# Antibody Fv variants against a Rathayibacter PqqD family protein

The site on this PqqD family protein, from unclassified Rathayibacter, posed a mixed chemical problem: helical leucines lay among acidic and basic side chains, beside loops with exposed backbone groups. An antibody had to cover the nonpolar surface while accommodating its polar neighbours.

Target sequence: MRADTRRLRWRRHPDTAFVDVRGRILVLPLTPSPMSSPYAMQASVAEAWRVLAADAQDFTDIAERLALLHGVAADTIVDDLERMLTEMEKLMLVESLR

Starting Fv: VH: EVQLVQSGAEVKKPGSSVKVSCKASGGTSNFYVISWVRQAPGQGLEWMGGISILYGTTNYAQKFQGRVTITADESTSTAYMELSSLRSEDTAVYYCARIDVYGDGDDIPSWGQGTLVTVSS VL: NFMLTQPHSVSESPGKTVTISCTRSSGSIGSHLLYWYQQRPGSAPTTVIYRGNKRPSGVPDRFSGSIDSSSNSASLTISGLKTEDEADYYCQSYDSSLRTWVFGGGTKLTVL

Predicted complex (target, then binder):
Amino acid sequence: MRADTRRLRWRRHPDTAFVDVRGRILVLPLTPSPMSSPYAMQASVAEAWRVLAADAQDFTDIAERLALLHGVAADTIVDDLERMLTEMEKLMLVESLR
Amino acid sequence: EVQLVQSGAEVKKPGSSVKVSCKASGGTSNFYVISWVRQAPGQGLEWMGGISILYGTTNYAQKFQGRVTITADESTSTAYMELSSLRSEDTAVYYCARIDVYGDGDDIPSWGQGTLVTVSS
Amino acid sequence: NFMLTQPHSVSESPGKTVTISCTRSSGSIGSHLLYWYQQRPGSAPTTVIYRGNKRPSGVPDRFSGSIDSSSNSASLTISGLKTEDEADYYCQSYDSSLRTWVFGGGTKLTVL
Repeated sequence: MRADTRRLRWRRHPDTAFVDVRGRILVLPLTPSPMSSPYAMQASVAEAWRVLAADAQDFTDIAERLALLHGVAADTIVDDLERMLTEMEKLMLVESLR
Repeated sequence: EVQLVQSGAEVKKPGSSVKVSCKASGGTSNFYVISWVRQAPGQGLEWMGGISILYGTTNYAQKFQGRVTITADESTSTAYMELSSLRSEDTAVYYCARIDVYGDGDDIPSWGQGTLVTVSS
Repeated sequence: NFMLTQPHSVSESPGKTVTISCTRSSGSIGSHLLYWYQQRPGSAPTTVIYRGNKRPSGVPDRFSGSIDSSSNSASLTISGLKTEDEADYYCQSYDSSLRTWVFGGGTKLTVL
């Protein structure tokens, strides 16, 4: 599924809110359920979140913006980014679009 | 909206150094990069180097490697470019430009007003 | 590293359409860190296109950008030309493998 992930556009899930506190991102569902809980992000996952927007971006755009921020080649980022977006999608924190 | 204000014009002798500053107003994150770009009279735009503020990572165009040093002071929101061993062909307008990469922000480059550096004997 | 090649000059009459090309010499041209700048004499550059085809607020919609992957080029198109469009135009792209920015050589637009 990596090829599909890298051909998709990605955005913050519209049913989330977040705060950026002391180097952590705390994400909360806007539509609570009995099993809902806040998610905390830090380090590279928080960085990826901060580059995401409400509007969708191509995967390659997200990778290039992170690479620019780190001062590294984008191809050193793409595997980790794919993993992080896939995991955040499973948690309904981000949304993929064609 | 981020605005960039650069230090004033300078006249320098060959062999000396110049340090140009670029102070930002606005913006609330350190998710940005600063580039330095110069333009000799009648010539095009030439990228010299840049700095990623979050990690302090610098990258320089090969032409300027060894002569240019780019730094930043995050507490004052100011970036600096120092060019050493000046020659007459370094006479140019020096610009800073900033690109923010934080989420919902625009990644439209903001440009400083330019700093004329004249190298003459 | 790569080069971005632009025509040295282009000219066209008021009301007409002009297209300025920006061709990448090696590696694929992409839109994500691709910019077009307008520079009038004595002034700092201003951004007219970002992300290959998007306009900043305040830039007239007669300015548009596009990417043609088959020719490995970006284009700036200005329709309904006005005399105030007479300026120098630069494309710029980022090389993430070398971590460097590249400017095209610039194009002087004359509106006759």

Structures and binding changes alike were computed, with nothing measured at the bench. Residues were numbered sequentially along each chain. Each mutant was built on and compared with the running best, initially the starting Fv.

## Heavy-chain N30F+S52M

The N30F+S52M mutant ranked far worse and could not be placed reliably on the target. Heavy-chain S52 in CDR-H2 had hydrogen-bonded to the target L69 backbone, whereas N30 in CDR-H1 had no persistent contact. Methionine may have crowded that backbone, but neither replacement was isolated.

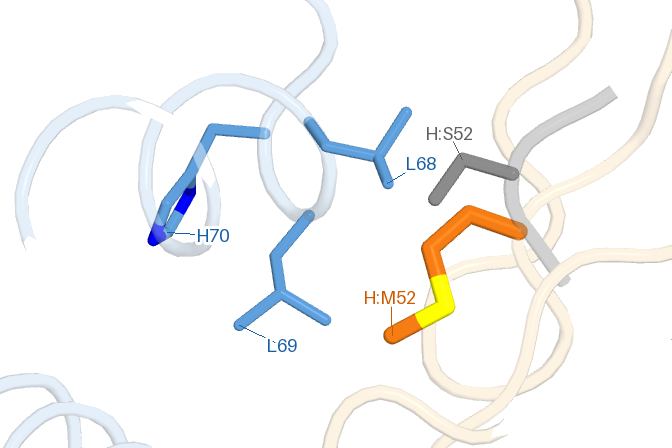
Heavy-chain S52M near target L68, L69 and H70, with the old side chain gray, the new one orange and target residues blue. Here and below, any dashes link polar atoms that lie close in one sampled model; some don't hold up in repeat predictions, and the text doesn't count them.

## Heavy-chain Y102K + light-chain H32Y+R99S

These three replacements ranked better and became the running best. Heavy-chain residue 102 in CDR-H3 exchanged packing against target R50 for a backbone hydrogen bond to target R65. Light-chain Y32 in CDR-L1 kept the contact with target D61 and added packing and a hydrogen bond to R65. Light-chain S99 in CDR-L3 bonded to the target V72 backbone, replacing arginine's contacts with G71 and V72. The added bonds to R65 may have helped, although individual contributions were unresolved.

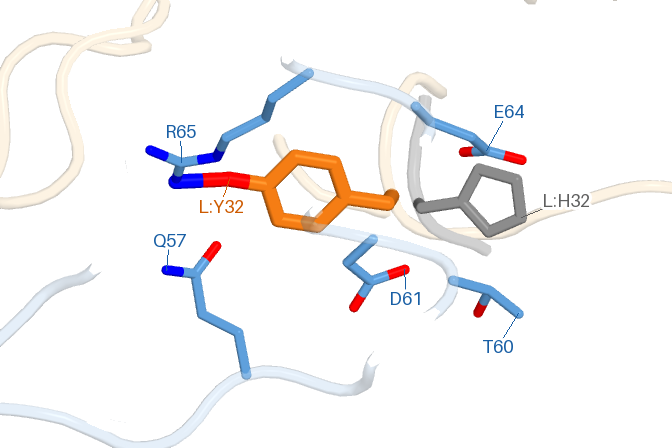
Light-chain H32Y beside target D61, E64 and R65.

## Heavy-chain F31L+K102P + light-chain S99W

Predicted affinity decreased sharply with this combination. Heavy-chain L31 in CDR-H1 retained target R50 but lost E47 and L69, while P102 preserved its backbone bond. Light-chain W99 traded a hydrogen bond for packing against target L68, G71 and V72, and three other binder residues lost L68, suggesting disrupted nonpolar packing.

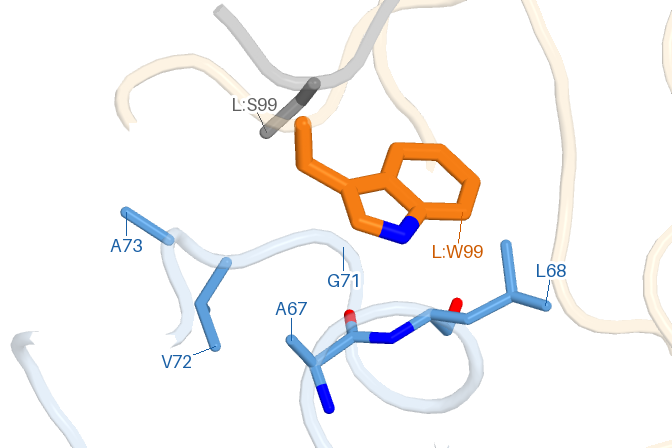
Light-chain S99W beside target L68, G71 and V72.

## Heavy-chain S52F+I99M

The predicted effect of S52F+I99M was strongly negative. Heavy-chain F52 rested against target L69 without serine's hydrogen bond, and heavy-chain Y55 lost its packing against L69 and H70, consistent with crowding. Heavy-chain residue 99, previously without a stable contact, only grazed target L68.

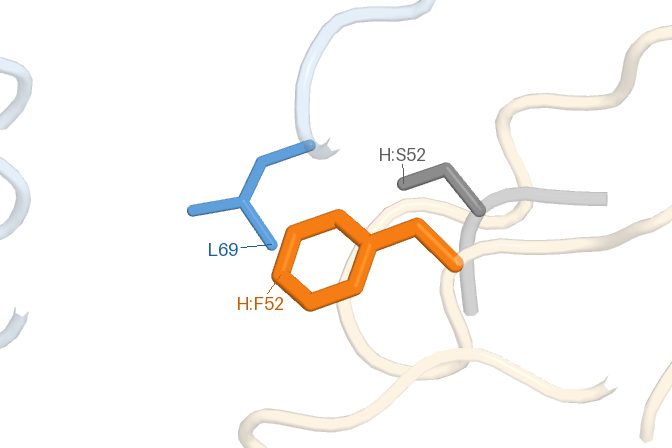
Heavy-chain S52F beside target L69.

## Heavy-chain K102E

K102E left the ranking essentially unchanged and was not retained. Glutamate kept the backbone bond to target R65 and added a salt bridge to target R50. The cost of stripping water from those charges may have offset their attraction.

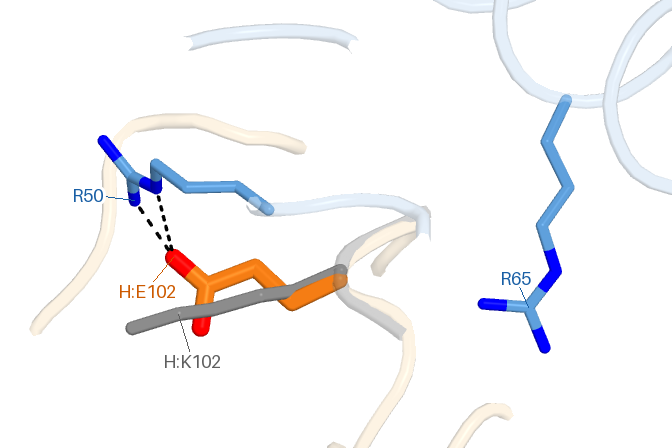
Heavy-chain K102E with target R50 and R65.

## Light-chain R51Y

R51Y increased predicted affinity and was carried forward. Arginine at this CDR-L2 position had placed a positive charge near target R65, which tyrosine only brushed. Reduced repulsion plausibly helped in this background, although contacts also shifted elsewhere, including a new hydrogen bond from heavy-chain N59 to the target G71 backbone.

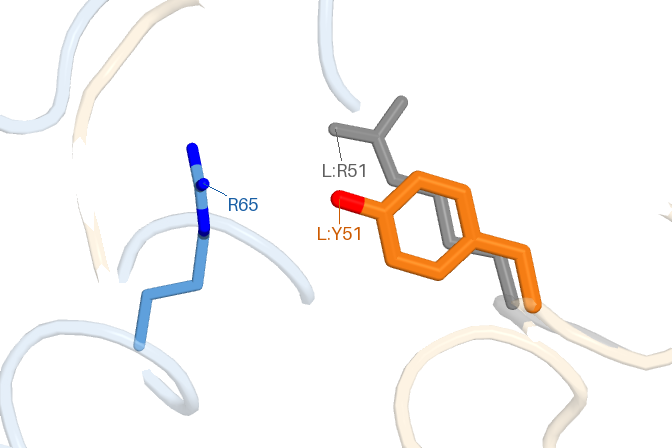
Light-chain R51Y beside target R65.

## Heavy-chain V101Q

The V101Q mutant ranked far worse. Valine in CDR-H3 had packed against target R65 and L69, and glutamine retained only L69. A longer, polar side chain probably fitted poorly against leucine and the aliphatic stem of arginine.

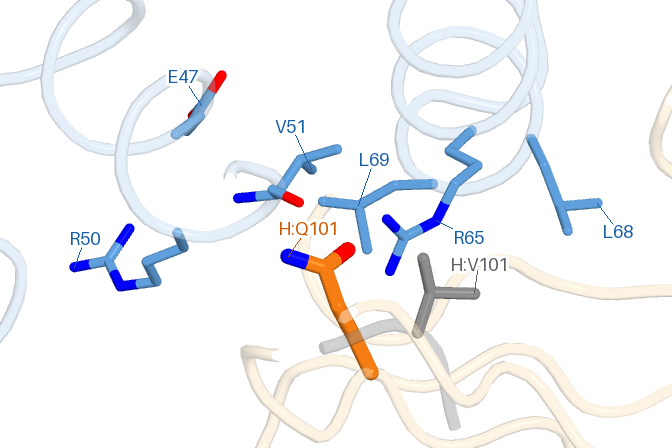
Heavy-chain V101Q among target R50, R65, L68 and L69.

## Heavy-chain Y32F+V101Y+D104Y

Together, these replacements had a large negative predicted effect. Heavy-chain residues 32 and 101 kept their partners. Residue 104 of that chain lost its salt bridge to target R12 and contacts with A53 and A54, instead reaching target F18, D20, W49 and R50. Neighbouring CDR-H3 backbone bonds also disappeared, suggesting that the new contacts could not compensate for a disturbed loop.

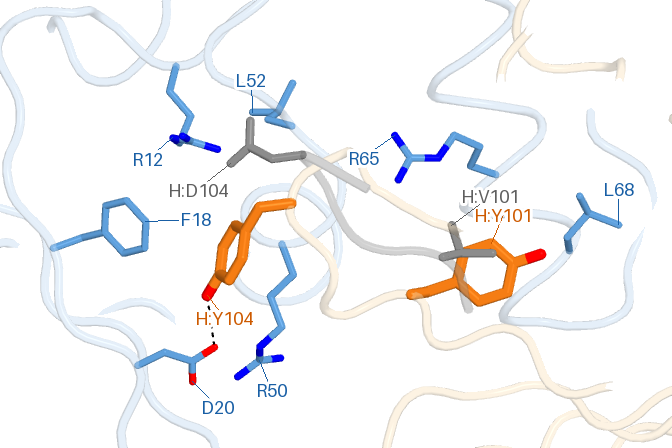
Heavy-chain V101Y+D104Y with target R12, F18, D20, R50 and R65.

## Heavy-chain Y55F

Predicted affinity decreased with Y55F. The CDR-H2 ring still lay against target E47 and H70, but its hydrogen bond to E47 was gone. Because only the hydroxyl was removed, that bond was the likely source of tyrosine's advantage.

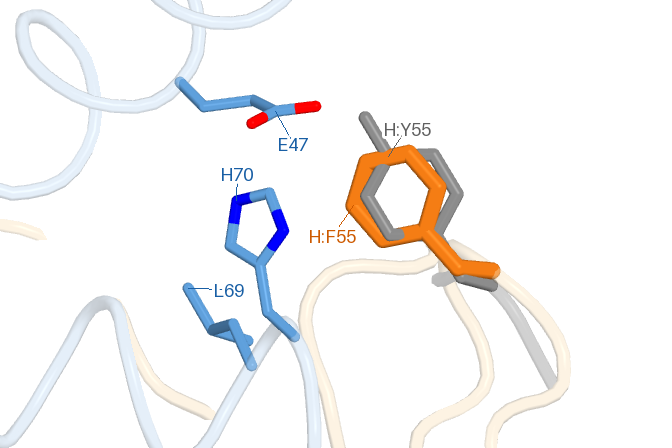
Heavy-chain Y55F beside target E47, L69 and H70.

## Heavy-chain V101Q+D107Y + light-chain S99W

This mutant ranked far below the running best, and its pose shifted. Heavy-chain Q101 lost valine's packing, while heavy-chain Y107 exchanged a salt bridge to target R65 for contacts with R50, V51 and L69. Light-chain W99 gave up bonds to the target V72 and A73 backbone, bonding instead to L68. CDR-H3 also lost backbone bonds. V101Q had been unfavorable alone, so the other replacements' effects remained uncertain.

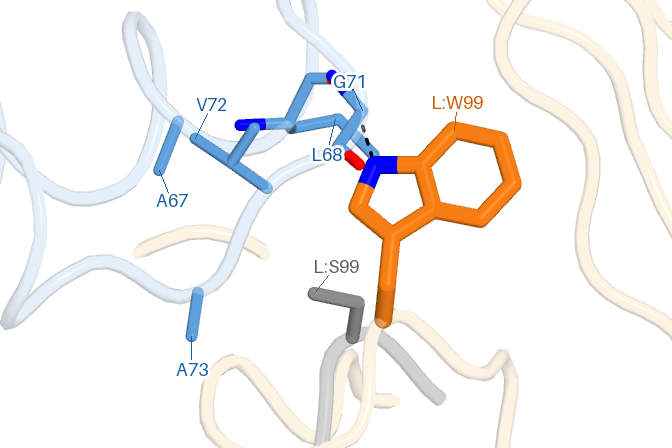
Light-chain S99W with target L68, G71, V72 and A73.

## Heavy-chain L54K

The predicted effect of L54K was neutral, and leucine stayed. Lysine lost the packing against target E47 and found no lasting partner, suggesting that this CDR-H2 contact was dispensable.

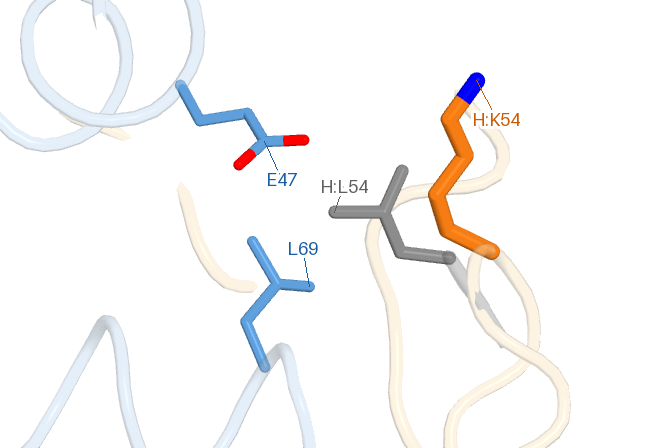
Heavy-chain L54K near target E47 and L69.

## Heavy-chain Y32L

Y32L caused a large decrease in predicted affinity. Tyrosine had only skimmed target L69, and leucine made no stable contact, a difference too small to explain the result. Heavy-chain F31 also lost target E47, so the ring may have supported the shape of CDR-H1.

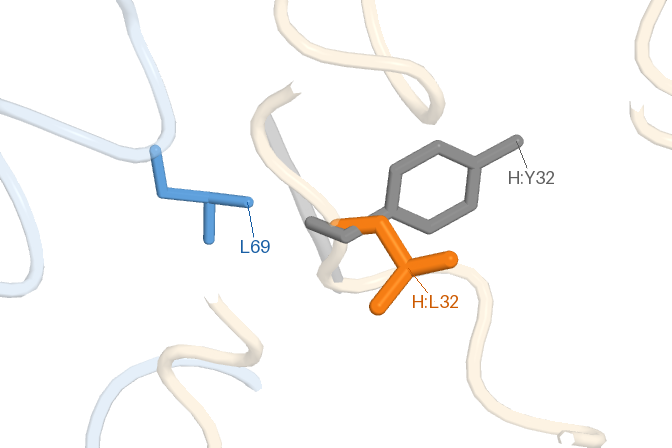
Heavy-chain Y32L near target L69.

## Heavy-chain S52T+Y55F + light-chain Y32G

This combination ranked worse. Heavy-chain T52 bonded to the backbone of target L69 instead of L68 and G71, and F55 again lacked the bond to target E47. Light-chain G32 lost tyrosine's hold on target D61 and R65. Y55F alone might have accounted for the decline.

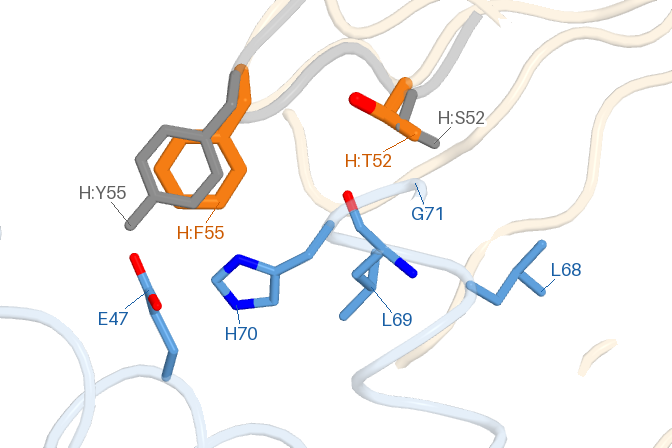
Heavy-chain S52T+Y55F with target E47, L68, L69, H70 and G71.

## Heavy-chain S52L+Y55H+G105Y

The predicted effect of these replacements was strongly negative, and no dependable pose emerged. Previously, heavy-chain S52 and Y55 had supplied hydrogen bonds, and heavy-chain G105 had lightly touched target R65. Bulk at position 52 was again a possible cause, but the new contacts could not be assessed.

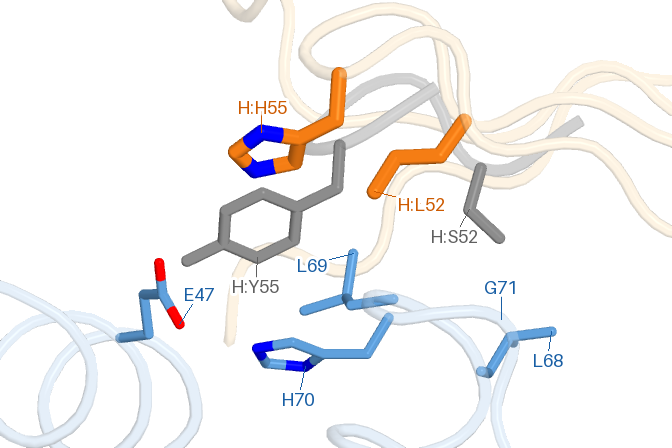
Heavy-chain S52L+Y55H, laid onto the earlier design's pose, near target E47, L69 and H70.

## Heavy-chain F31I+V101S + light-chain Y32M

Predicted affinity fell steeply for this mutant. Heavy-chain I31 kept phenylalanine's partners, but heavy-chain S101 lost packing against target R65, and light-chain M32 lost the hydrogen bond to it. Poorer engagement of that arginine may have contributed.

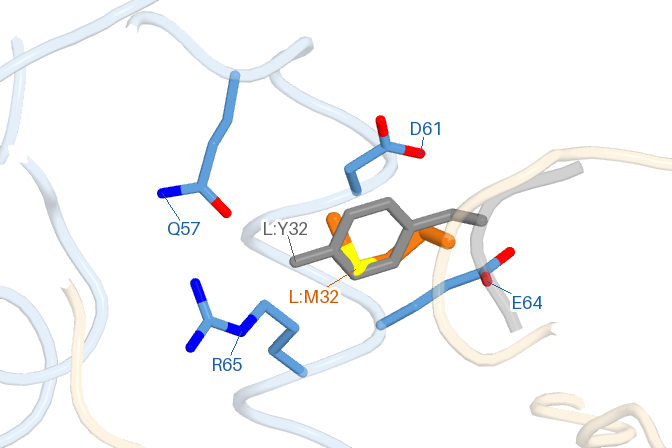
Light-chain Y32M beside target Q57, D61, E64 and R65.

## Heavy-chain S52W

S52W alone ranked far worse and left the binding geometry unresolved. Serine had bonded to the backbone of target L68 and G71, a close approach that probably left no room for an indole ring.

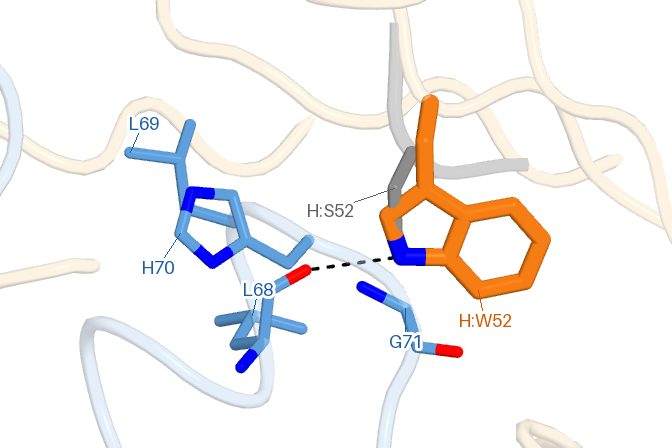
Heavy-chain S52W near target L68, L69, H70 and G71.

## Light-chain Y32S+Y51R

Y32S+Y51R had a positive predicted effect and became the running best. Light-chain S32 kept the contact with target D61 and bonded to R65 through both backbone and side chain. Heavy-chain F31 gained packing against target V51, as did heavy-chain L54 and Y55 against target L69. Restoring light-chain R51 brought back the like charge near R65, so the improved fit may have outweighed a repulsion, though neither replacement was tested separately here.

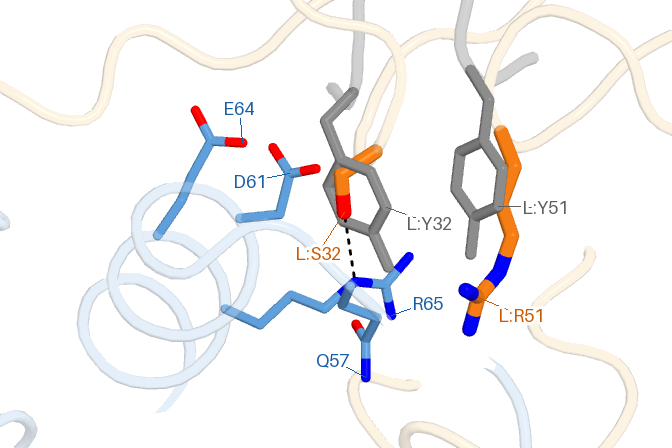
Light-chain Y32S+Y51R with target Q57, D61, E64 and R65.

## Heavy-chain V101Q with light-chain S32 and R51 in place

In this background, V101Q ranked worse. Glutamine bonded to target R65 in place of valine's backbone bond and kept L68, but lost L69. Heavy-chain G103 also lost its backbone bond to target V51. A compact nonpolar residue again appeared to fit better.

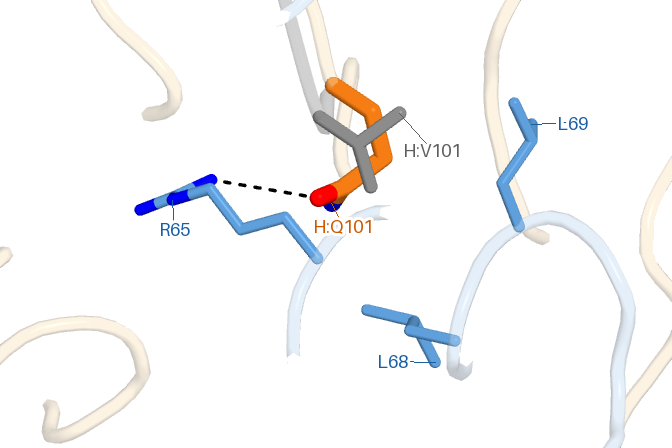
Heavy-chain V101Q beside target R65, L68 and L69.

## Heavy-chain Y102K + light-chain H32S+R99S

The overall best design carried these three net replacements and ranked far better than the start, with a confidently predicted interface.

Final Fv: VH: EVQLVQSGAEVKKPGSSVKVSCKASGGTSNFYVISWVRQAPGQGLEWMGGISILYGTTNYAQKFQGRVTITADESTSTAYMELSSLRSEDTAVYYCARIDVKGDGDDIPSWGQGTLVTVSS VL: NFMLTQPHSVSESPGKTVTISCTRSSGSIGSSLLYWYQQRPGSAPTTVIYRGNKRPSGVPDRFSGSIDSSSNSASLTISGLKTEDEADYYCQSYDSSLSTWVFGGGTKLTVL

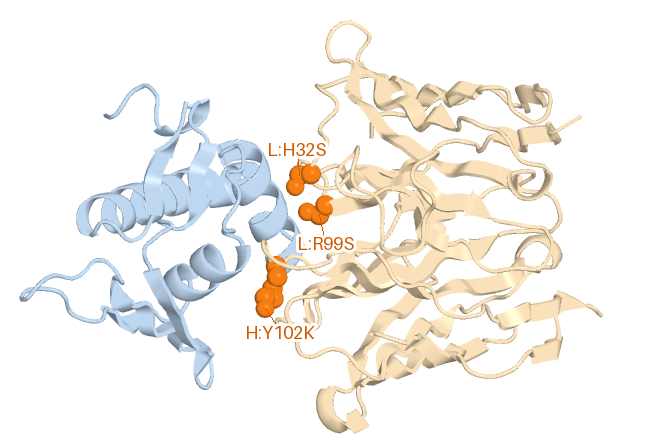
The whole final complex, with the target pale blue, the binder pale orange and side chains differing from the start as orange spheres.

The predictions favored nonpolar cover for target L68 and L69, supplied by heavy-chain F31, V33 and V101 and light-chain L33, Y94 and W101. Single replacements supported a small hydrogen-bonding residue at heavy-chain 52, a tyrosine hydroxyl at 55, compact valine at 101 and tyrosine over leucine at 32. Heavy-chain 54 and 102 were more tolerant.

Around that core, the favored design paired heavy-chain D104 and D107 with target R12 and R65, and bonded the heavy-chain G103 backbone to target R50 and V51. Light-chain serines at 32 and 99 bonded to target R65 and V72, although none of these polar contributions was isolated. The predictions argued against bulk at heavy-chain 52, glutamine at 101 and loss of the hydroxyl at 55, as well as combinations that disrupted the salt bridges and backbone bonds of CDR-H3.